# Designing a nanobody against GroES

The target is the bacterial co-chaperonin GroES.

Target sequence: MKVRPLGSRLLIKPITEEKRTEGGIVLPDTAKEKPMKAEVIAVGNIEDSDIEINVGDKVIFSKYSGTEIKIEDEDYIIIDLDDILAKIED

Starting nanobody, numbered sequentially along the chain: QVQLQESGGGLVQAGGSLRLSCAASGNISSILAIGWYRQAPGKERELVASINVFGGIIYADSVKGRFTISRDNAKNTVYLQMNSLKPEDTAVYYCAAFLLSSDGPGLRDAESYDYWGQGTQVTVSS

The two are predicted to dock like this:
Amino acid sequence: MKVRPLGSRLLIKPITEEKRTEGGIVLPDTAKEKPMKAEVIAVGNIEDSDIEINVGDKVIFSKYSGTEIKIEDEDYIIIDLDDILAKIED
Amino acid sequence: QVQLQESGGGLVQAGGSLRLSCAASGNISSILAIGWYRQAPGKERELVASINVFGGIIYADSVKGRFTISRDNAKNTVYLQMNSLKPEDTAVYYCAAFLLSSDGPGLRDAESYDYWGQGTQVTVSS
């Protein structure tokens, strides 16, 4: 299956996080959706943006943002650039 | 299972060119990306270039503008065209497969690639 994001959209692969020790990530008391990390797999046509996002970059997004799709039984997400919360810098 | 076979390495003078090939066989539909890594003596493997099935490409900064990665889907083969070679490019070059199911740190991390070829030596003389 070929997937090509259209417009200002990205194809991302969610990154599985291990639980952290106390002092790291704490489960939400209010059942609020936690931000998630992903790797950028494909980039659509991003115009007039001050933010440079490239294949291979790591990003943070809100869970349930974008549209989940399955590729060979693995979960990927198509998401609008506006729903990306942050780019993780080296 | 995925099997990868490199070819095209050799000895070349500085400023010259080589084209490496990585032929993939086995469970091809499980592959998200094929990456080229290189390892010089006494150094860790480093990403040179990667191409994924959706057309996304990564290049290391040290090779941008000199190397080109491409894919021939009919032959299940990924190529690395290496131009303007420098002695610093001397290394064993490995191709590696990153699976759709991979749970590792990412495309720029060698630990995330599940299958590796045996490597091909590239030597650039000054």

All structures and effects on binding here are computed estimates, and none has been tested by experiment.

## Step 1: L32F, I57Y, L100M

The variant with L32F, I57Y and L100M has lower predicted affinity than the starting nanobody, which remains the baseline. The changes put aromatic rings in CDR1 and CDR2 and a flexible methionine in CDR3. Neither sequence can be placed reliably on the target, so contacts cannot explain the difference.

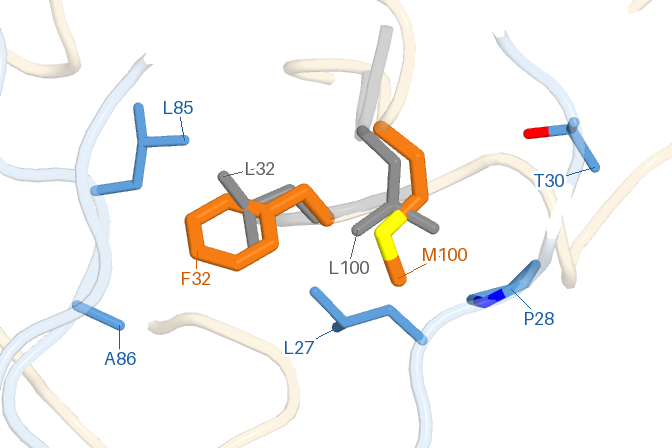
Binder changes L100M and L32F near target L27, P28 and L85, with the old binder overlaid on the new pose, old side chains gray, new ones orange and target residues blue. Each close-up shows one of several predicted models, with close polar atoms joined by dashes; a bond that most other predictions lack is treated as absent in the text.

## Step 2: L32Y, L100Y, G106R

With L32Y, L100Y and G106R, the binder is predicted to hold more loosely than the baseline. Two leucines become tyrosines, and a CDR3 glycine gains a long, positive side chain. The binding position is still uncertain, leaving no contacts to interpret, and the changes are dropped.

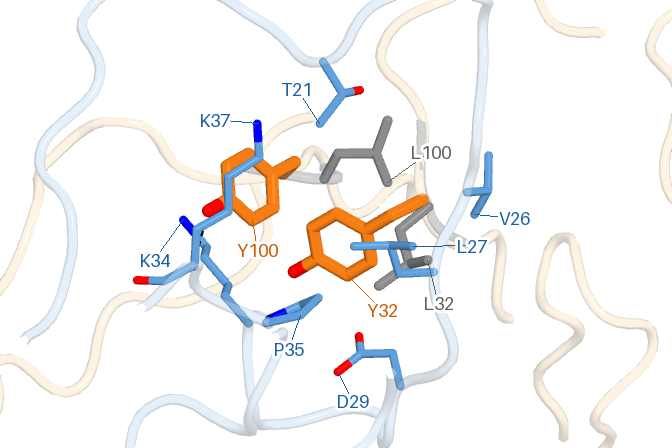
Binder changes L100Y and L32Y near target V26, L27 and K34, with the old binder overlaid on the new pose.

## Step 3: F54V, L107F

Introducing F54V and L107F decreases the predicted affinity. CDR2 loses a ring and CDR3 gains one, but without a dependable arrangement of the two proteins the cause stays unknown. The starting sequence remains the baseline.

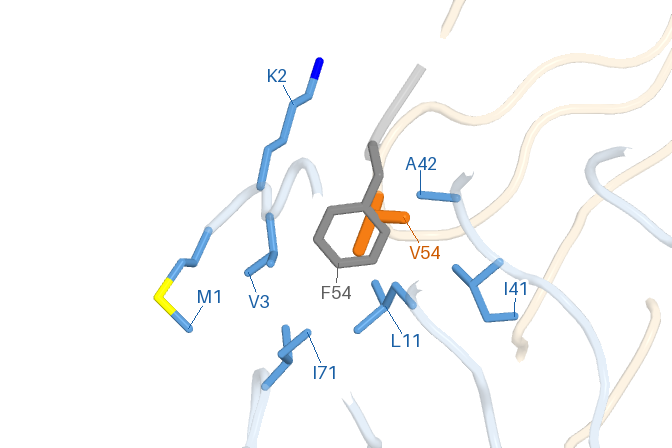
Binder change F54V beside target V3, L11, I41 and I71.

## Step 4: F98R, L100Y, S101K

The sequence containing F98R, L100Y and S101K is predicted to bind more tightly, and it becomes the baseline. Where there was no trustworthy interface, these CDR3 residues now have definite partners. Binder R98 forms a salt bridge with target E39, binder Y100 rests against target E72, and binder K101 grazes target E74.

All three partners are glutamates, so adding two positive charges plausibly suits this acidic surface. No single change can take the credit, and L100Y also appears in step 2, in different company, without a gain.

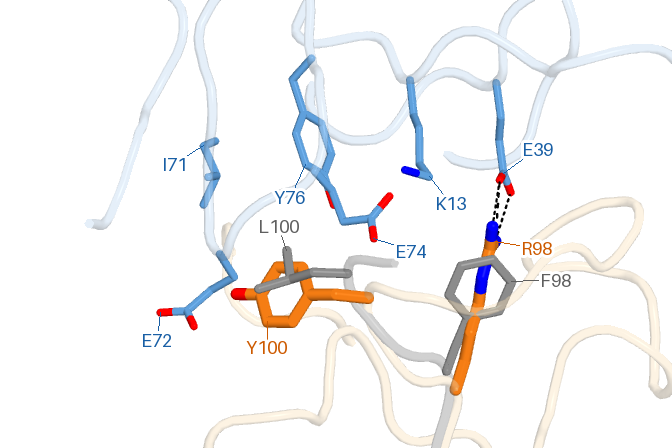
Binder changes L100Y and F98R among target E39, I71, E72, E74 and Y76.

## Step 5: L32I, F54L, Y100W

For the variant with L32I, F54L and Y100W, computed affinity falls far below the baseline. Before the changes, binder F54 nestles against target V3, L11, I41 and I71, a hydrophobic patch well suited to a ring. Binder Y100 lies on target E72, and binder L32 brushes target Y76.

Afterward the complex has no reliable geometry. Leucine may cover the patch less well, or tryptophan may be too bulky for its site, but the effects cannot be separated. The baseline stays.

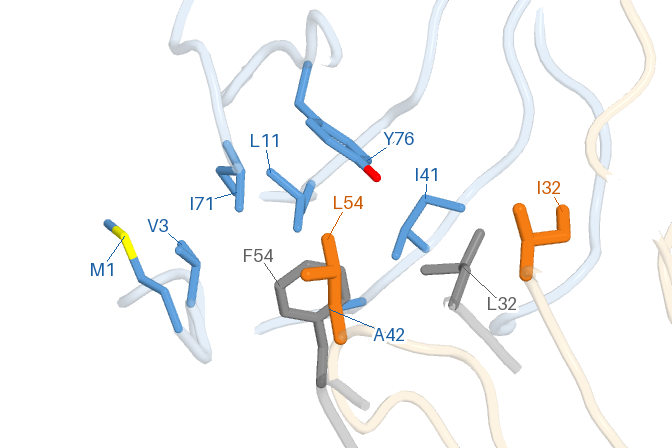
Binder changes F54L and L32I near target V3, L11, I41, I71 and Y76.

## Step 6: L32I, G106Y

A binder carrying L32I and G106Y is expected to be much looser than the baseline and is set aside. Binder L32 has only a light contact with target Y76, and binder G106 with target E39 and K58, yet the variant loses its defined placement.

Light contacts need not mean a position is free to change. Glycine allows backbone turns and close approaches that tyrosine cannot easily match, and isoleucine branches nearer the backbone than leucine. Either could disturb a loop.

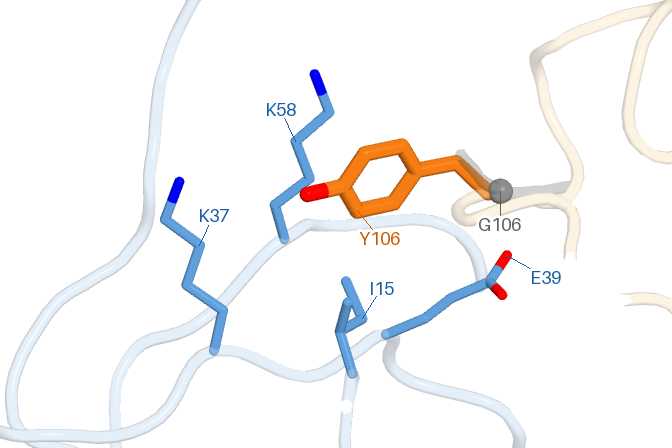
Binder change G106Y near target K37, E39 and K58.

## Step 7: I57F, G106R, D109W

Introducing I57F, G106R and D109W sharply decreases the predicted affinity, so the baseline is unchanged. There, binder D109 makes a salt bridge with target K58, binder G106 sits at the edge of target E39 and K58, and binder I57 just reaches target V55.

The variant cannot be positioned with confidence. Tryptophan removes the charge that paired with target K58, while arginine brings a like charge near it. Both are possible causes, as is the added bulk.

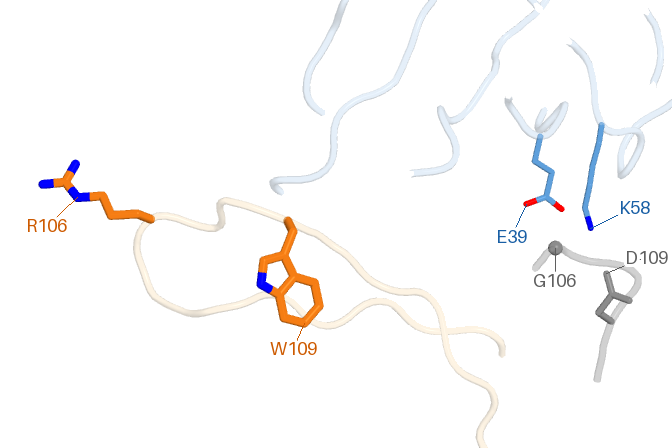
Binder changes D109W and G106R near target E39 and K58, with the variant overlaid on the earlier pose.

## Step 8: F54I, R98W, Y100L

The sequence containing F54I, R98W and Y100L is modelled as binding far more loosely and is not kept. Three baseline contacts are altered together: binder F54 on the target's hydrophobic patch, binder R98 paired with target E39, and binder Y100 against target E72.

No dependable interface remains. All the replacements are hydrophobic, but tryptophan cannot form a salt bridge, and neither aliphatic side chain offers a ring's flat face. Hydrophobicity alone seems insufficient.

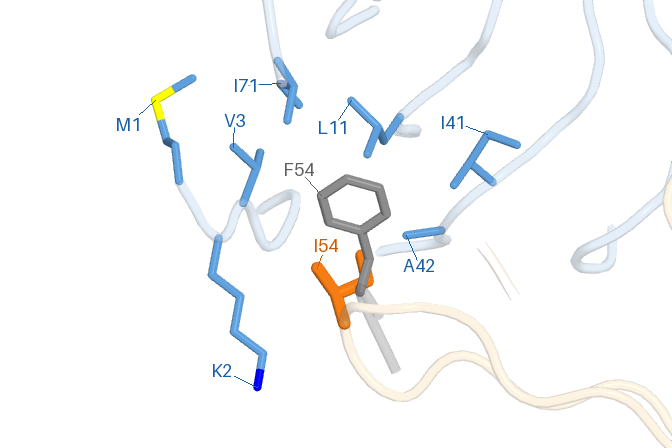
Binder change F54I beside target V3, L11, I41 and I71, with the variant overlaid on the earlier pose.

## Step 9: V53D, F54H

The variant with V53D and F54H has higher predicted affinity and becomes the baseline. Binder H54 keeps phenylalanine's contacts with target V3, L11, I41 and I71, adds target K2, and forms a hydrogen bond to the backbone of target V3. Histidine can do both jobs because its flat ring contains polar nitrogens.

Binder D53, like the valine before it, only skims target K2, although its charge is complementary. Elsewhere, binder Y100 gains contact with target I71, and binder R108 loses a salt bridge with target D57. The new hydrogen bond is a reasonable explanation for the gain, but the two changes arrive together.

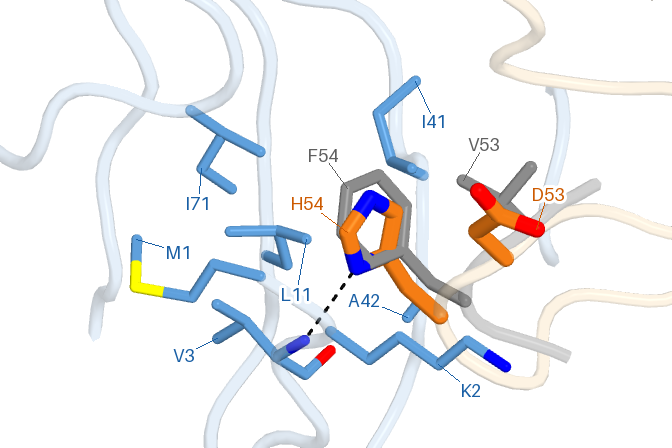
Binder changes F54H and V53D beside target K2, V3, L11, I41 and I71.

## Step 10: H54F, D109H

With H54F and D109H, the binder is predicted to be looser than the baseline, which is retained. Phenylalanine covers the same four hydrophobic residues but gives up target K2 and the hydrogen bond to target V3. Binder D109, by now only in slight contact with target K58, becomes a histidine that brushes target D90.

Because binder D53 is still present, this supports a contribution from H54 itself. The change at binder position 109 could also account for some of the loss.

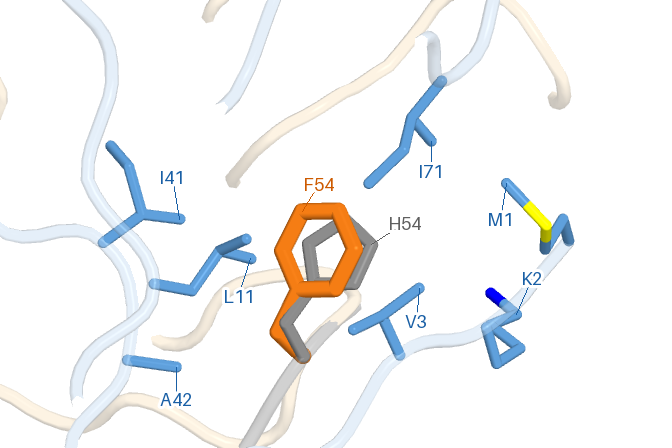
Binder change H54F beside target K2, V3, L11, I41 and I71.

## Step 11: I58Y, D103T, R108K

Introducing I58Y, D103T and R108K increases the predicted affinity, and all three are carried forward. Their own contacts do not explain this. Binder Y58 touches target V55 less than isoleucine did, binder position 103 has no lasting partner either way, and binder K108 lacks the hydrogen bond that arginine made to the backbone of target V55.

The gains lie elsewhere. Binder K101 now forms a salt bridge with target E74, and the side chain of binder L107 trades contact with target E39 for the more hydrophobic V55. The changes may act indirectly, by letting CDR3 settle differently.

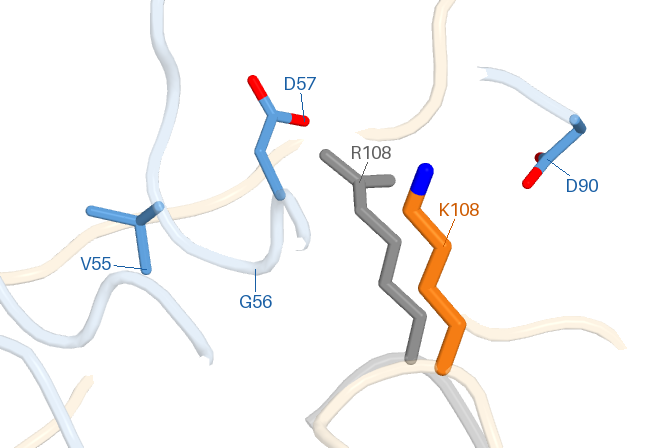
Binder change R108K near target V55, G56, D57 and D90.

## Step 12: D53Q, H54V, I57L

The sequence containing D53Q, H54V and I57L is predicted to bind much more loosely, and the baseline stands. Binder positions 53 and 57 keep their faint contacts with target K2 and V55, respectively. Binder V54 still meets target K2 and V3, but loses L11, I41, I71 and the backbone hydrogen bond.

Valine appears too short to span the patch, making it the likeliest cause. New contacts do not compensate: binder L32 settles against target I41, and the backbone of binder Y100 hydrogen-bonds to target K13 and Y76.

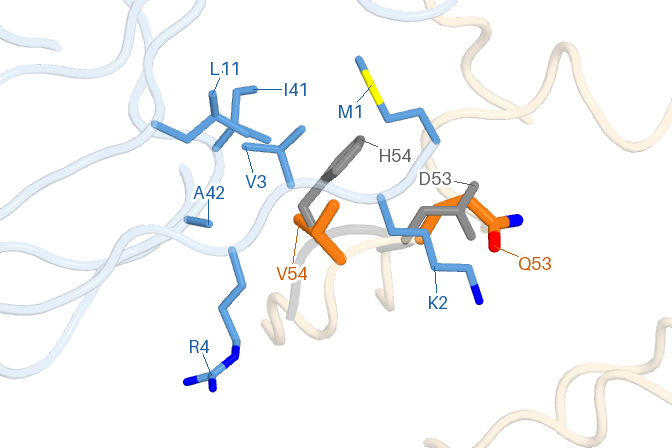
Binder changes H54V and D53Q near target K2, V3, L11 and I41.

## Step 13: N52S, I57Q, Y100A

For the variant with N52S, I57Q and Y100A, computed affinity drops far below the baseline, so it is discarded. Binder S52 preserves asparagine's hydrogen bond to the backbone of target I41 and adds contact with target V55, while binder Q57 stays peripheral. Binder Y100 had lain across target I71, E72 and Y76, whereas alanine makes only a backbone hydrogen bond to target K13.

Binder H54 also loses target I41, binder K101 its salt bridge, and binder L107 target V55. Several gains, including a salt bridge from binder D53 to target K2, do not offset this. The tyrosine ring may help hold the wider interface in register.

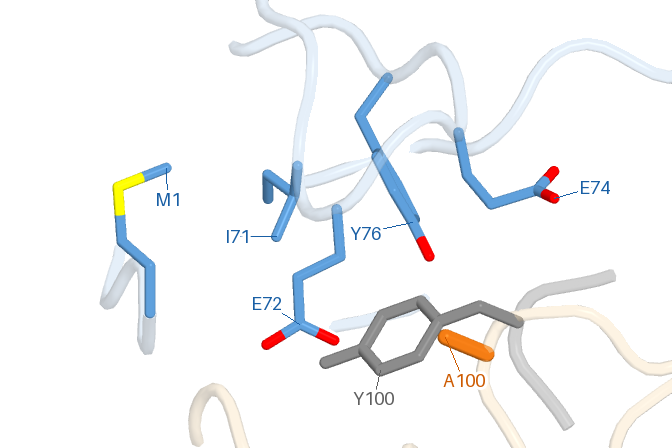
Binder change Y100A near target I71, E72, E74 and Y76.

## Step 14: L32D, Y100D

A binder carrying L32D and Y100D is expected to be far looser than the baseline and is not adopted. Binder L32 had lightly touched target I41 and Y76, and binder Y100 had covered target I71, E72 and Y76. The variant has no credible placement. Aspartate probably suits neither site, since it puts charge beside nonpolar surface and, at position 100, near the target's acidic E72 and E74.

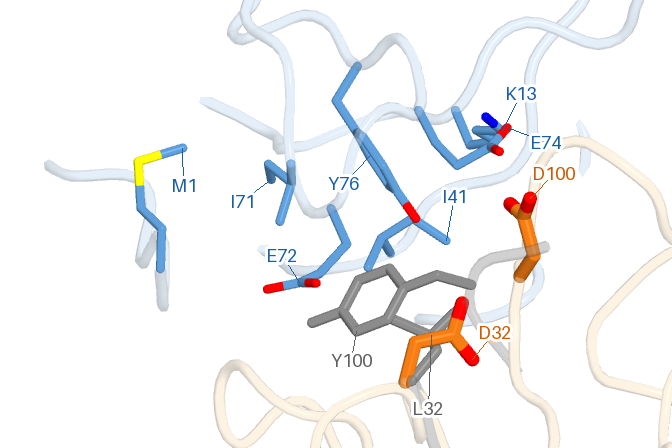
Binder changes Y100D and L32D near target I41, I71, E72, E74 and Y76, with the variant overlaid on the earlier pose.

## Step 15: S29K, N52D, Y100D

Introducing S29K, N52D and Y100D greatly decreases the predicted affinity, and the baseline holds. Binder S29 had grazed target E72, and binder N52 had hydrogen-bonded to the backbone of target I41. The binding position again becomes uncertain.

Lysine might complement target E72, but any benefit is hidden. Aspartate lacks asparagine's hydrogen-bond donor, and Y100D again replaces a ring with a negative charge beside glutamates.

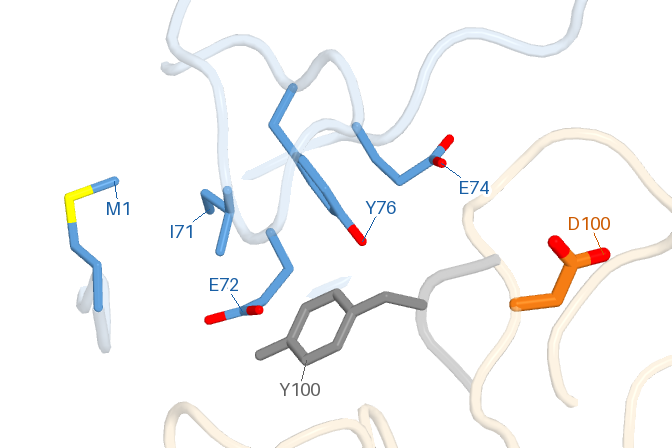
Binder change Y100D near target I71, E72, E74 and Y76, with the variant overlaid on the earlier pose.

## Step 16: L32I, D53Y, K108R

The sequence containing L32I, D53Y and K108R is modelled as binding much more loosely, with no reliable placement, and is dropped. The old contacts explain little: binder L32 only brushes target I41 and Y76, binder D53 skims target K2, and binder K108 has no consistent partner. Arginine at 108 was compatible with earlier interfaces, which casts more suspicion on the other two changes. L32I accompanies large predicted losses in steps 5 and 6 too, but is never tried alone.

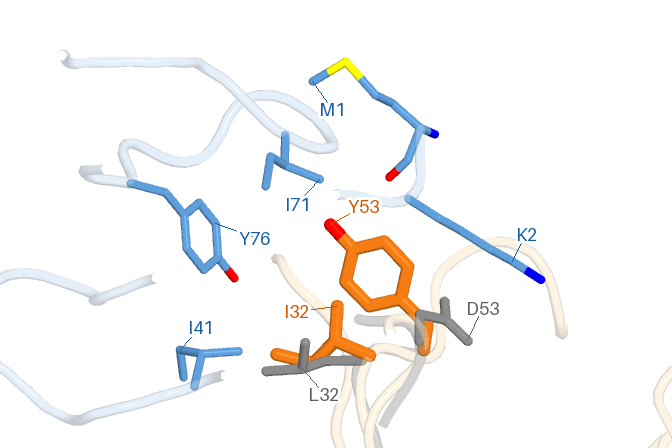
Binder changes D53Y and L32I near target K2, I41, I71 and Y76, with the variant overlaid on the earlier pose.

## The best design and what GroES wants

The best design is the baseline from step 11, carrying V53D, F54H, I58Y, F98R, L100Y, S101K, D103T and R108K. It is predicted to bind far better than the start, with a confidently modelled interface.

Its sequence is: QVQLQESGGGLVQAGGSLRLSCAASGNISSILAIGWYRQAPGKERELVASINDHGGIYYADSVKGRFTISRDNAKNTVYLQMNSLKPEDTAVYYCAARLYKSTGPGLKDAESYDYWGQGTQVTVSS

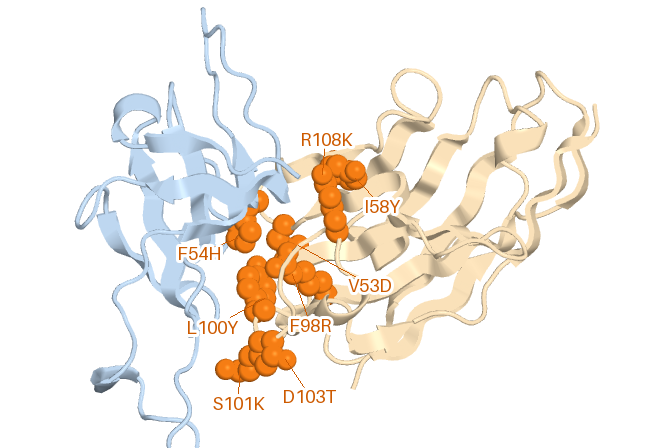
The whole final complex, with the target pale blue, the binder pale orange and side chains that differ from the start as orange spheres.

In CDR2, the predictions favor a ring at binder position 54 that covers target V3, L11, I41 and I71. Histidine does best, apparently because it also hydrogen-bonds to the V3 backbone. Nearby, binder N52 supplies a small polar side chain that bonds to the backbone of target I41.

In CDR3, they favor positive side chains at binder positions 98 and 101, paired with target E39 and E74, and tyrosine at 100, lying across target I71, E72 and Y76. The backbones of binder P105 and L107 hydrogen-bond to target K58 and E39, respectively, and the leucine side chain rests on target V55 and G56.

The predictions disfavor designs with aliphatic residues at binder position 54, replacements for Y100 (including aspartate), bulky side chains in place of G106, or substitutions at L32. Since changes always come in groups, these cautions are inferences from recurring patterns.